Antibody Fv designs against a Bacillota carbohydrate-binding protein

The starting design was an antibody Fv that sat across strands and loops of a carbohydrate-binding protein from a Bacillota bacterium. All structures and binding effects here were computed rather than measured, and may be mistaken.

Target: MFKNGVLTPDMVSQGEPVTVEYDGLLSRCGADHIYLHYGFDGWHDSRTIPMSHRPVAGYMATVVADGSEEVNFCFKDSANNWDNNSGWNWNCKIK

Starting design: VH: QVQLVQSGAEVKKPGSSVKVSCKASGYTFTGHLLHWVRQAPGQGLEWIGWIDPEYGIAEYNEKFKGKATITADESTNTAYMELSSLRSEDTAVYYCARFRSRDGRAYWGQGTLVTVSS VL: DIQMTQSPSTLSASVGDRVTITCRSSQSLLSSSGSNLVEWYQQKPGKAPKLLIYKASTLQSGVPARFSGSGSGTEFTLTISSLQPDDFATYYCFQTYSPLYTFGQGTKVEVK

Folding the sequences together gives this model.
Amino acid sequence: MFKNGVLTPDMVSQGEPVTVEYDGLLSRCGADHIYLHYGFDGWHDSRTIPMSHRPVAGYMATVVADGSEEVNFCFKDSANNWDNNSGWNWNCKIK
Amino acid sequence: QVQLVQSGAEVKKPGSSVKVSCKASGYTFTGHLLHWVRQAPGQGLEWIGWIDPEYGIAEYNEKFKGKATITADESTNTAYMELSSLRSEDTAVYYCARFRSRDGRAYWGQGTLVTVSS
Amino acid sequence: DIQMTQSPSTLSASVGDRVTITCRSSQSLLSSSGSNLVEWYQQKPGKAPKLLIYKASTLQSGVPARFSGSGSGTEFTLTISSLQPDDFATYYCFQTYSPLYTFGQGTKVEVK
């Protein structure tokens, strides 16, 4: 699923890896460091991890789908700007 | 068992700074966000910000940007919140907390009273 | 930021009364999986807050059955079906829809 510069699977099995690719607002505004902020089932067990930058593929991170219903995503840079999809965030369903 | 133990009460003069500590035990410190919450006398709870201790990445409520600085020390399982340029309106109880996780529980420190008076 | 507005700010009640506290959010808190991402906390003077309800309507373990939560989208309610002496406290709604968390301003339930 591609939405507003973010590519994720629509759905994954519980415990499987989820690869998140990002080339949204923060990347286009020239941020030097981008972080994936993620959580489960309504931002439980939230974490913020650095994303790997690849010049052609944009920013990328992989997390384990360690929830029961969904993985929640948004992004931040090192200057405390957020890309939260205009408040909607992004989600990957867990089956 | 999860515990969050905070440093003791502080009395400070306006213009100074204070650093409140929160020592975590009973869980993997780097595996969870740790939050700070303020409560001024007779007032409600206000979320200040969080830190991810593994990477030292913090985020703040806009109201507290420039006032609060949240840090963590993995080697001692301790989070810190520093308040700068203290004013009388910074007088409050400050809590550290680990919000509800998949284990179904939320954990709070005992609170630290910071009093700012001339 | 998501704003959380509670009403009333203060409520006077007697033991045995049915107490209702309302929380309204500035945007929908309904997740893509269908959960309402609101929690309710109870706080007594000098004590840390205690979680009562999560996902708008699910009771935390060990919380008495007289507490219940309801609502969806932008409006949520905490109900105490028969107020007990232990229930005089301040209650806060709390949103977890955003990683920039927000408390309501609180509702103090006090003796009439």

Numbering is sequential along each chain; binder residues are marked VH or VL, and unmarked residues are the target's. CDR-H2 lay over Tyr35, His37, Thr48 and Trp82 and formed salt bridges with Arg47 and Lys76. CDR-H3 reached His44 and Asp45, while VL met Gly42, Trp43, Glu69 and Glu70.

1. VH D52E lengthened a CDR-H2 aspartate that paired with Arg47 and hydrogen-bonded to the Thr48 backbone. The predicted grip on the target was thereby tightened, and this became the parent sequence. The glutamate kept both interactions and also packed against both residues, so its extra methylene probably improved the fit.

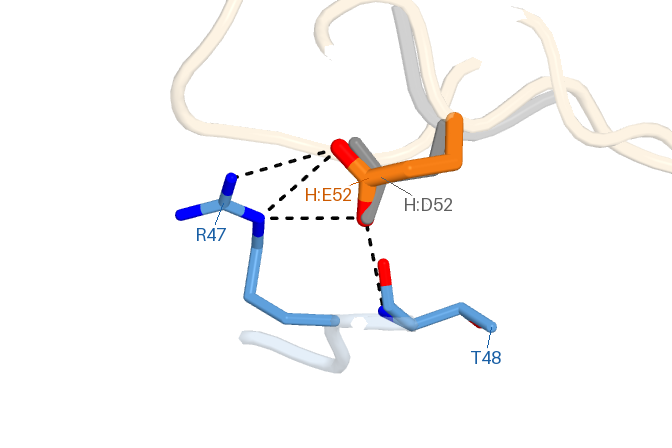
VH D52E beside Arg47 and Thr48, with the old side chain gray, the new one orange and target residues blue. Throughout, dashed lines are the polar contacts of just the one model drawn; a bond that most other predictions lack is treated as absent in the text.

2. VH E52M and VH Y55L replaced that glutamate and a CDR-H2 tyrosine resting on Ile49 and Pro50. When introduced together, they greatly impaired predicted binding and were dropped. The model could not place the Fv reliably. Losing the salt bridge, the aromatic ring or both may have been responsible.

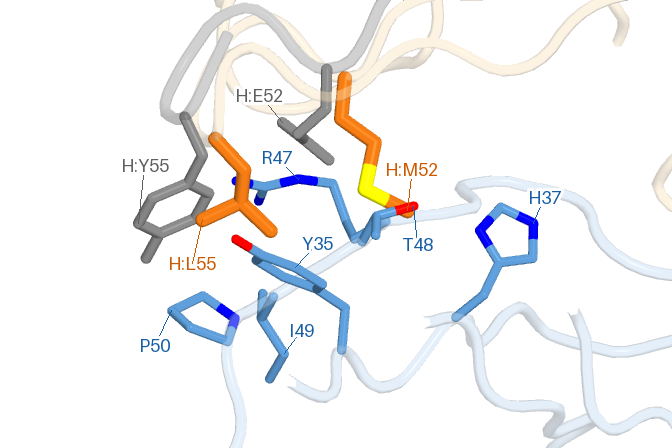
VH E52M and VH Y55L laid onto the parent's pose, near Arg47, Thr48, Ile49 and Pro50.

3. VH G31W enlarged a CDR-H1 glycine that grazed Arg47, and VL K55H replaced the CDR-L2 lysine paired with Glu69. The variant was expected to bind less tightly than the parent sequence, which was retained. The tryptophan still only grazed Arg47, while the histidine packed against and hydrogen-bonded to His44. Mostly uncharged, histidine was probably a poor substitute near Glu69.

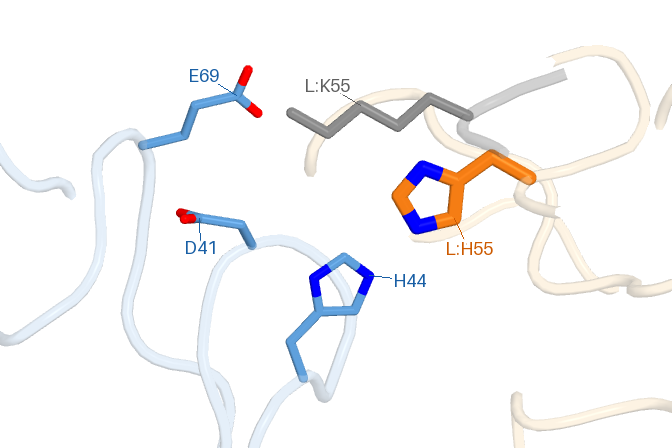
VL K55H with Asp41, His44 and Glu69.

4. VH L33I changed a CDR-H1 leucine lying against Ser46, and VH Y55S removed the ring over Ile49 and Pro50. The pair was predicted to be highly detrimental to binding and was set aside. No dependable pose emerged. As in design 2, VH Tyr55 had been replaced, suggesting that its packing mattered, though neither design isolated it.

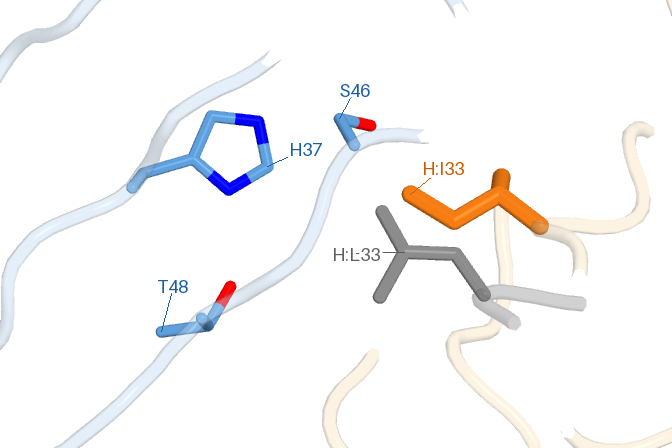
VH L33I with His37, Ser46 and Thr48.

5. VH I57F replaced a CDR-H2 isoleucine touching Tyr35 and Thr48, and VH R100V a CDR-H3 arginine that packed against and hydrogen-bonded to His44. In the model this looked like a much worse binder than the parent sequence, and it was discarded. Its placement was uncertain, leaving crowding by the ring and loss of the arginine's polar reach as possible causes.

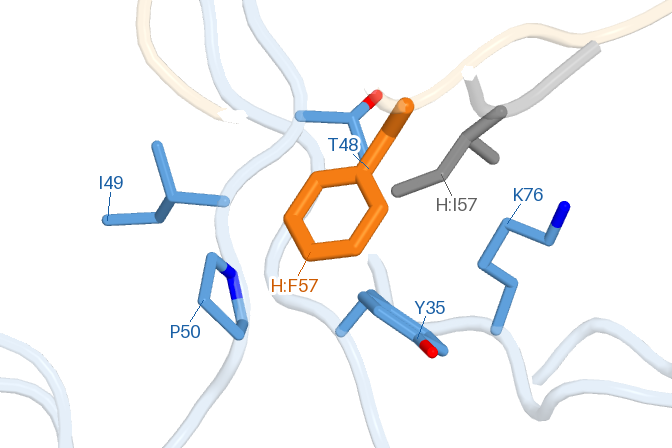
VH I57F with Tyr35, Thr48 and Lys76.

6. VH R100S shortened the same arginine at His44, and VL S31L replaced a CDR-L1 serine in marginal contact with Glu70. The computed grip loosened sharply, and neither change was kept. The binding mode was unresolved. A second setback without VH Arg100 pointed to that side chain, although leucine beside an acid may also have been unfavorable.

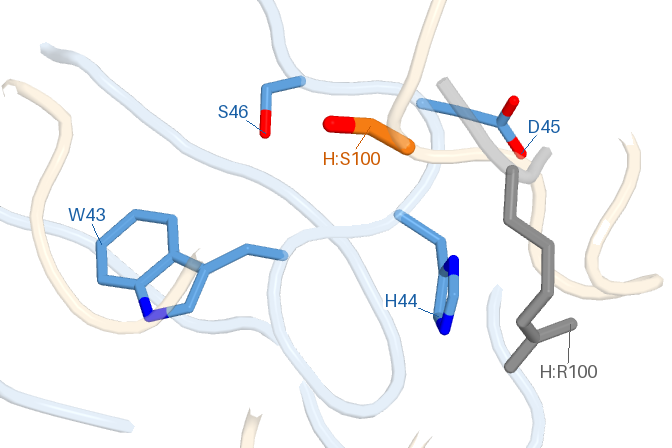
VH R100S with Trp43, His44 and Asp45.

7. VL K55R exchanged the lysine paired with Glu69, and VL Y97I replaced a CDR-L3 tyrosine whose backbone hydrogen-bonded to Trp43. Together they improved predicted binding and gave the new parent sequence. The arginine kept the salt bridge and added packing against Glu69, whereas the isoleucine only brushed Trp43 and Asn89. Elsewhere, VH Gly31 gained a backbone hydrogen bond to Arg47, and VH Arg100 bonded to the Gly42 and Asp45 backbones. These gains plausibly outweighed the bonds lost, including those from VL Ser33.

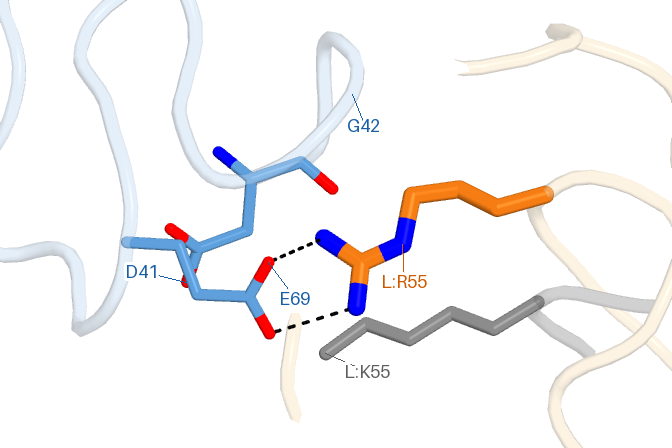
VL K55R with Asp41, Gly42 and Glu69.

8. VH G31V replaced the glycine now bonded to Arg47, and VL I97T the isoleucine near Trp43 and Asn89. The variant was expected to bind far less tightly than the parent sequence and was not kept. Valine packed against Arg47 without the backbone bond, threonine made no lasting contact, and VH Glu59 lost its salt bridge to Lys76. Glycine may have allowed a loop shape that valine disfavored.

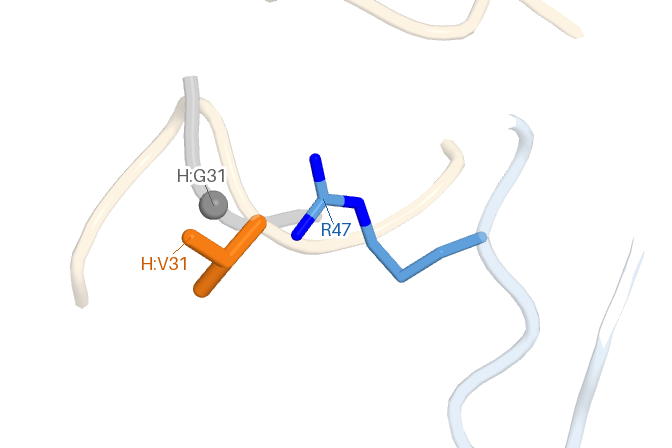
VH G31V beside Arg47.

9. VH L33E put an acid in place of the leucine on Ser46, and VL P99F replaced a CDR-L3 proline against His37. The pair was predicted to be detrimental, so the parent sequence stayed. Glutamate hydrogen-bonded to His37 and Ser46, and phenylalanine contacted His37, Trp43, Cys74 and Trp82. However, bonds to Arg47, Lys76 and Gly42 disappeared elsewhere. Those losses, or the cost of burying a charge, may have outweighed the local gains.

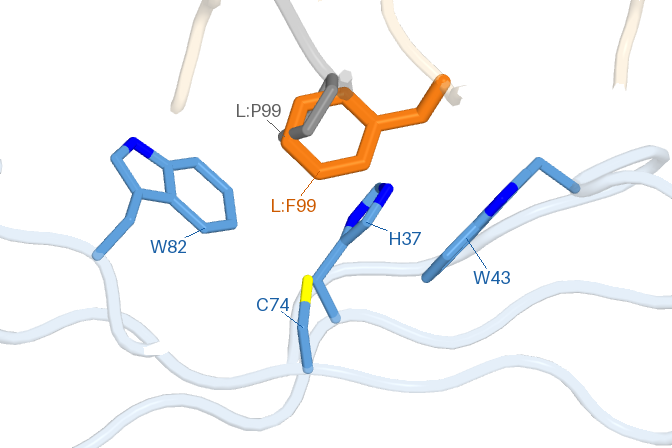
VL P99F with His37, Trp43, Cys74 and Trp82.

10. VH H32D replaced a CDR-H1 histidine that scarcely reached Arg47. The modelled variant looked like a far worse binder and was dropped. The aspartate sat close to Asp45, and the bonds that VH Gly31 and VH Arg100 had gained in design 7 vanished. Repulsion between the acids probably disturbed both loops.

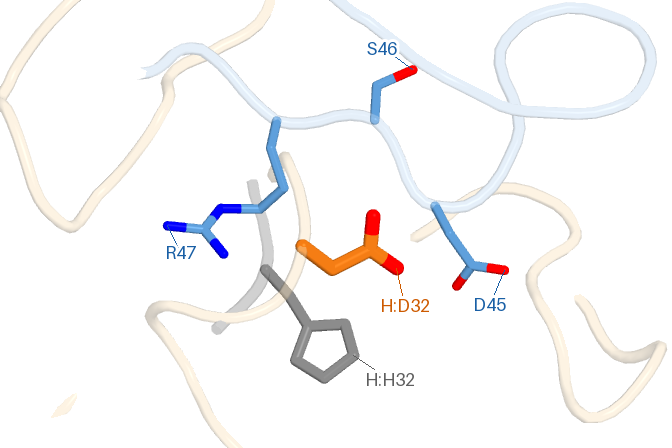
VH H32D with Asp45, Ser46 and Arg47.

11. VH L33I again changed the leucine on Ser46, now with VL I97F at the isoleucine brushing Trp43 and Asn89. The predicted grip tightened, and both entered the parent sequence. VH Ile33 touched Arg47 as well as Ser46. VL Phe97 lay against Trp88 and hydrogen-bonded through its backbone to Trp43 and Asn89, while VL Thr96 gained contacts with Gly42 and Trp43. Better packing at either site could explain the gain, and the result made VH Y55S the likelier liability in design 4.

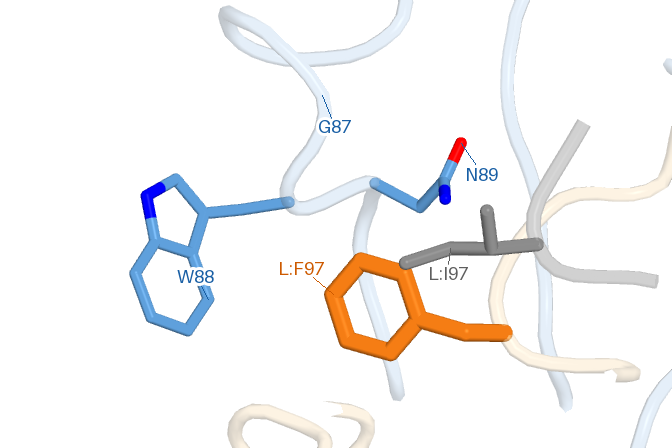
VL I97F with Gly87, Trp88 and Asn89.

12. VH E59Q neutralized the CDR-H2 glutamate bonded to Lys76 and Trp82, and VL S98D charged a CDR-L3 serine lightly touching Trp43 and Asn89. When introduced, they severely impaired computed binding and were discarded. Glutamine kept only the packing against Trp82, while aspartate hydrogen-bonded to Asn84. The lost salt bridge was a likely cause, though the added acid may have contributed.

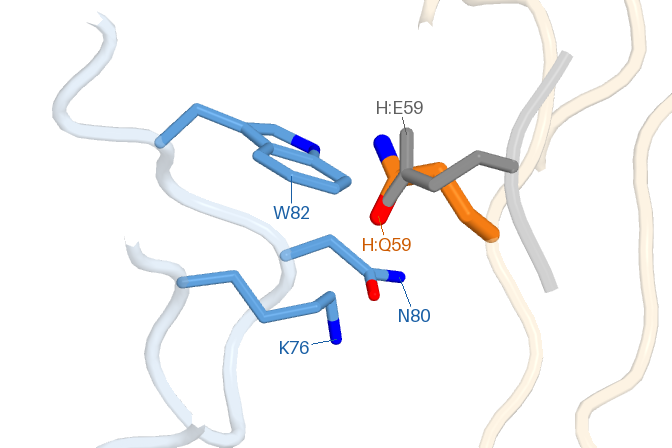
VH E59Q with Lys76, Asn80 and Trp82.

13. VH E52V replaced the glutamate holding Arg47 and Thr48, and VH R100H the arginine bonded to Gly42 and Asp45. The variant was expected to bind much more weakly than the parent sequence, which stood. Valine merely packed against Thr48, and histidine made a backbone hydrogen bond to His44. VH Thr30 and VH Glu54 also lost their bonds to Arg47, suggesting that the polar network there had unravelled.

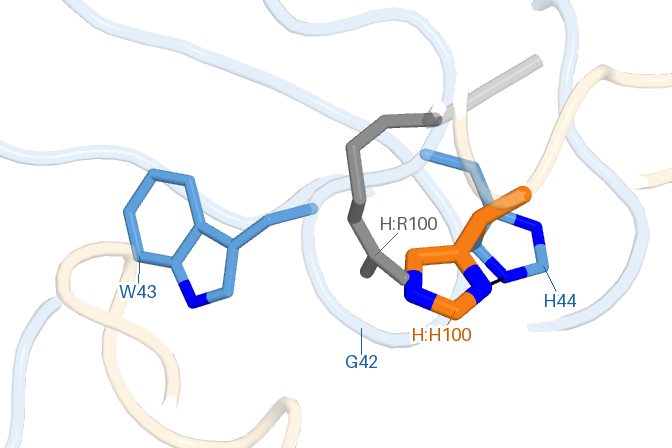
VH R100H with Gly42, Trp43 and His44.

14. VL T96L replaced the CDR-L3 threonine that rested on Gly42 and bonded through its backbone to Trp43. It was predicted to be strongly detrimental and was not carried forward. Leucine kept the backbone bond but lost the Gly42 contact, and VH Arg100 lost its bonds to Gly42 and Asp45. The larger side chain probably fitted poorly against this target loop.

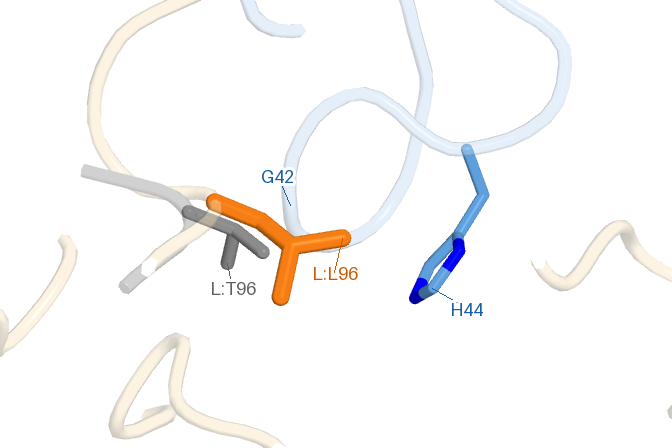
VL T96L with Gly42 and His44.

15. VL L30T and VL L37F changed two CDR-L1 leucines, the first grazing Trp88 and the second lying on Gly42. In the model this looked like a much poorer binder, and the parent sequence was kept. Threonine made no stable contact, while phenylalanine spread over Asp41, Gly42 and Glu70. VL Thr96 lost its bond to Trp43 and VL Phe97 left Trp88, so either change may have displaced CDR-L3.

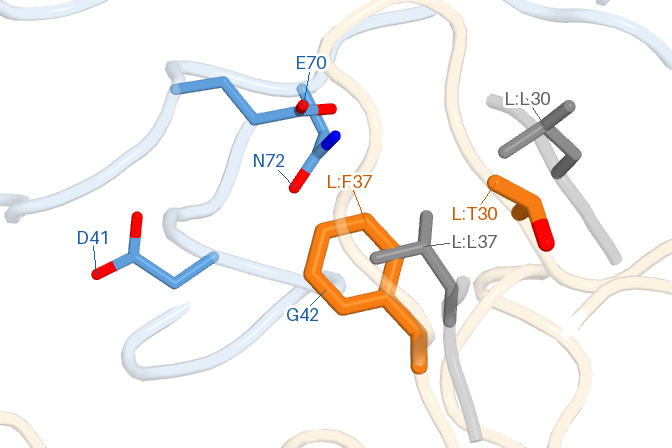
VL L30T and VL L37F with Asp41, Gly42, Glu70 and Asn72.

The best overall was design 11, carrying VH L33I, VH D52E, VL K55R and VL Y97F. It was predicted to bind far better than the starting design, and its interface was modelled with confidence.

Final design: VH: QVQLVQSGAEVKKPGSSVKVSCKASGYTFTGHILHWVRQAPGQGLEWIGWIEPEYGIAEYNEKFKGKATITADESTNTAYMELSSLRSEDTAVYYCARFRSRDGRAYWGQGTLVTVSS VL: DIQMTQSPSTLSASVGDRVTITCRSSQSLLSSSGSNLVEWYQQKPGKAPKLLIYRASTLQSGVPARFSGSGSGTEFTLTISSLQPDDFATYYCFQTFSPLYTFGQGTKVEVK

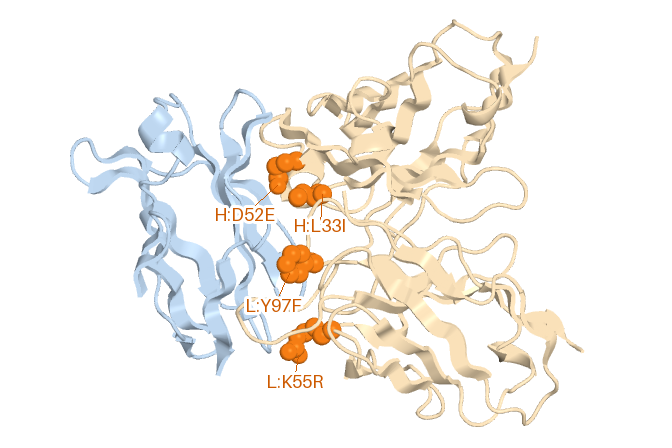
The final complex, with the target pale blue, the binder pale orange and side chains that differ from the start as orange spheres.

The predictions favored matching the target's charges: glutamate at VH 52 alongside VH Glu54 at Arg47, glutamate at VH 59 for Lys76, and arginine at VL 55 for Glu69. They also favored keeping VH Arg100 on the loop from Gly42 to Asp45. Packing in the preferred design came from aromatic rings at VH 50, VH 55 and VL 97, isoleucines at VH 33 and VH 57, and proline at VL 99, with small residues retained at VH 31 and VL 96. Most of these preferences rested on paired changes, and VH 50 and VH 54 were never varied. The clearest things to avoid were an acid at VH 32, near Asp45, and leucine's bulk at VL 96. More broadly, the predictions disfavored giving up salt bridges, or adding local contacts at the expense of the backbone hydrogen bonds around Gly42, Trp43 and Arg47.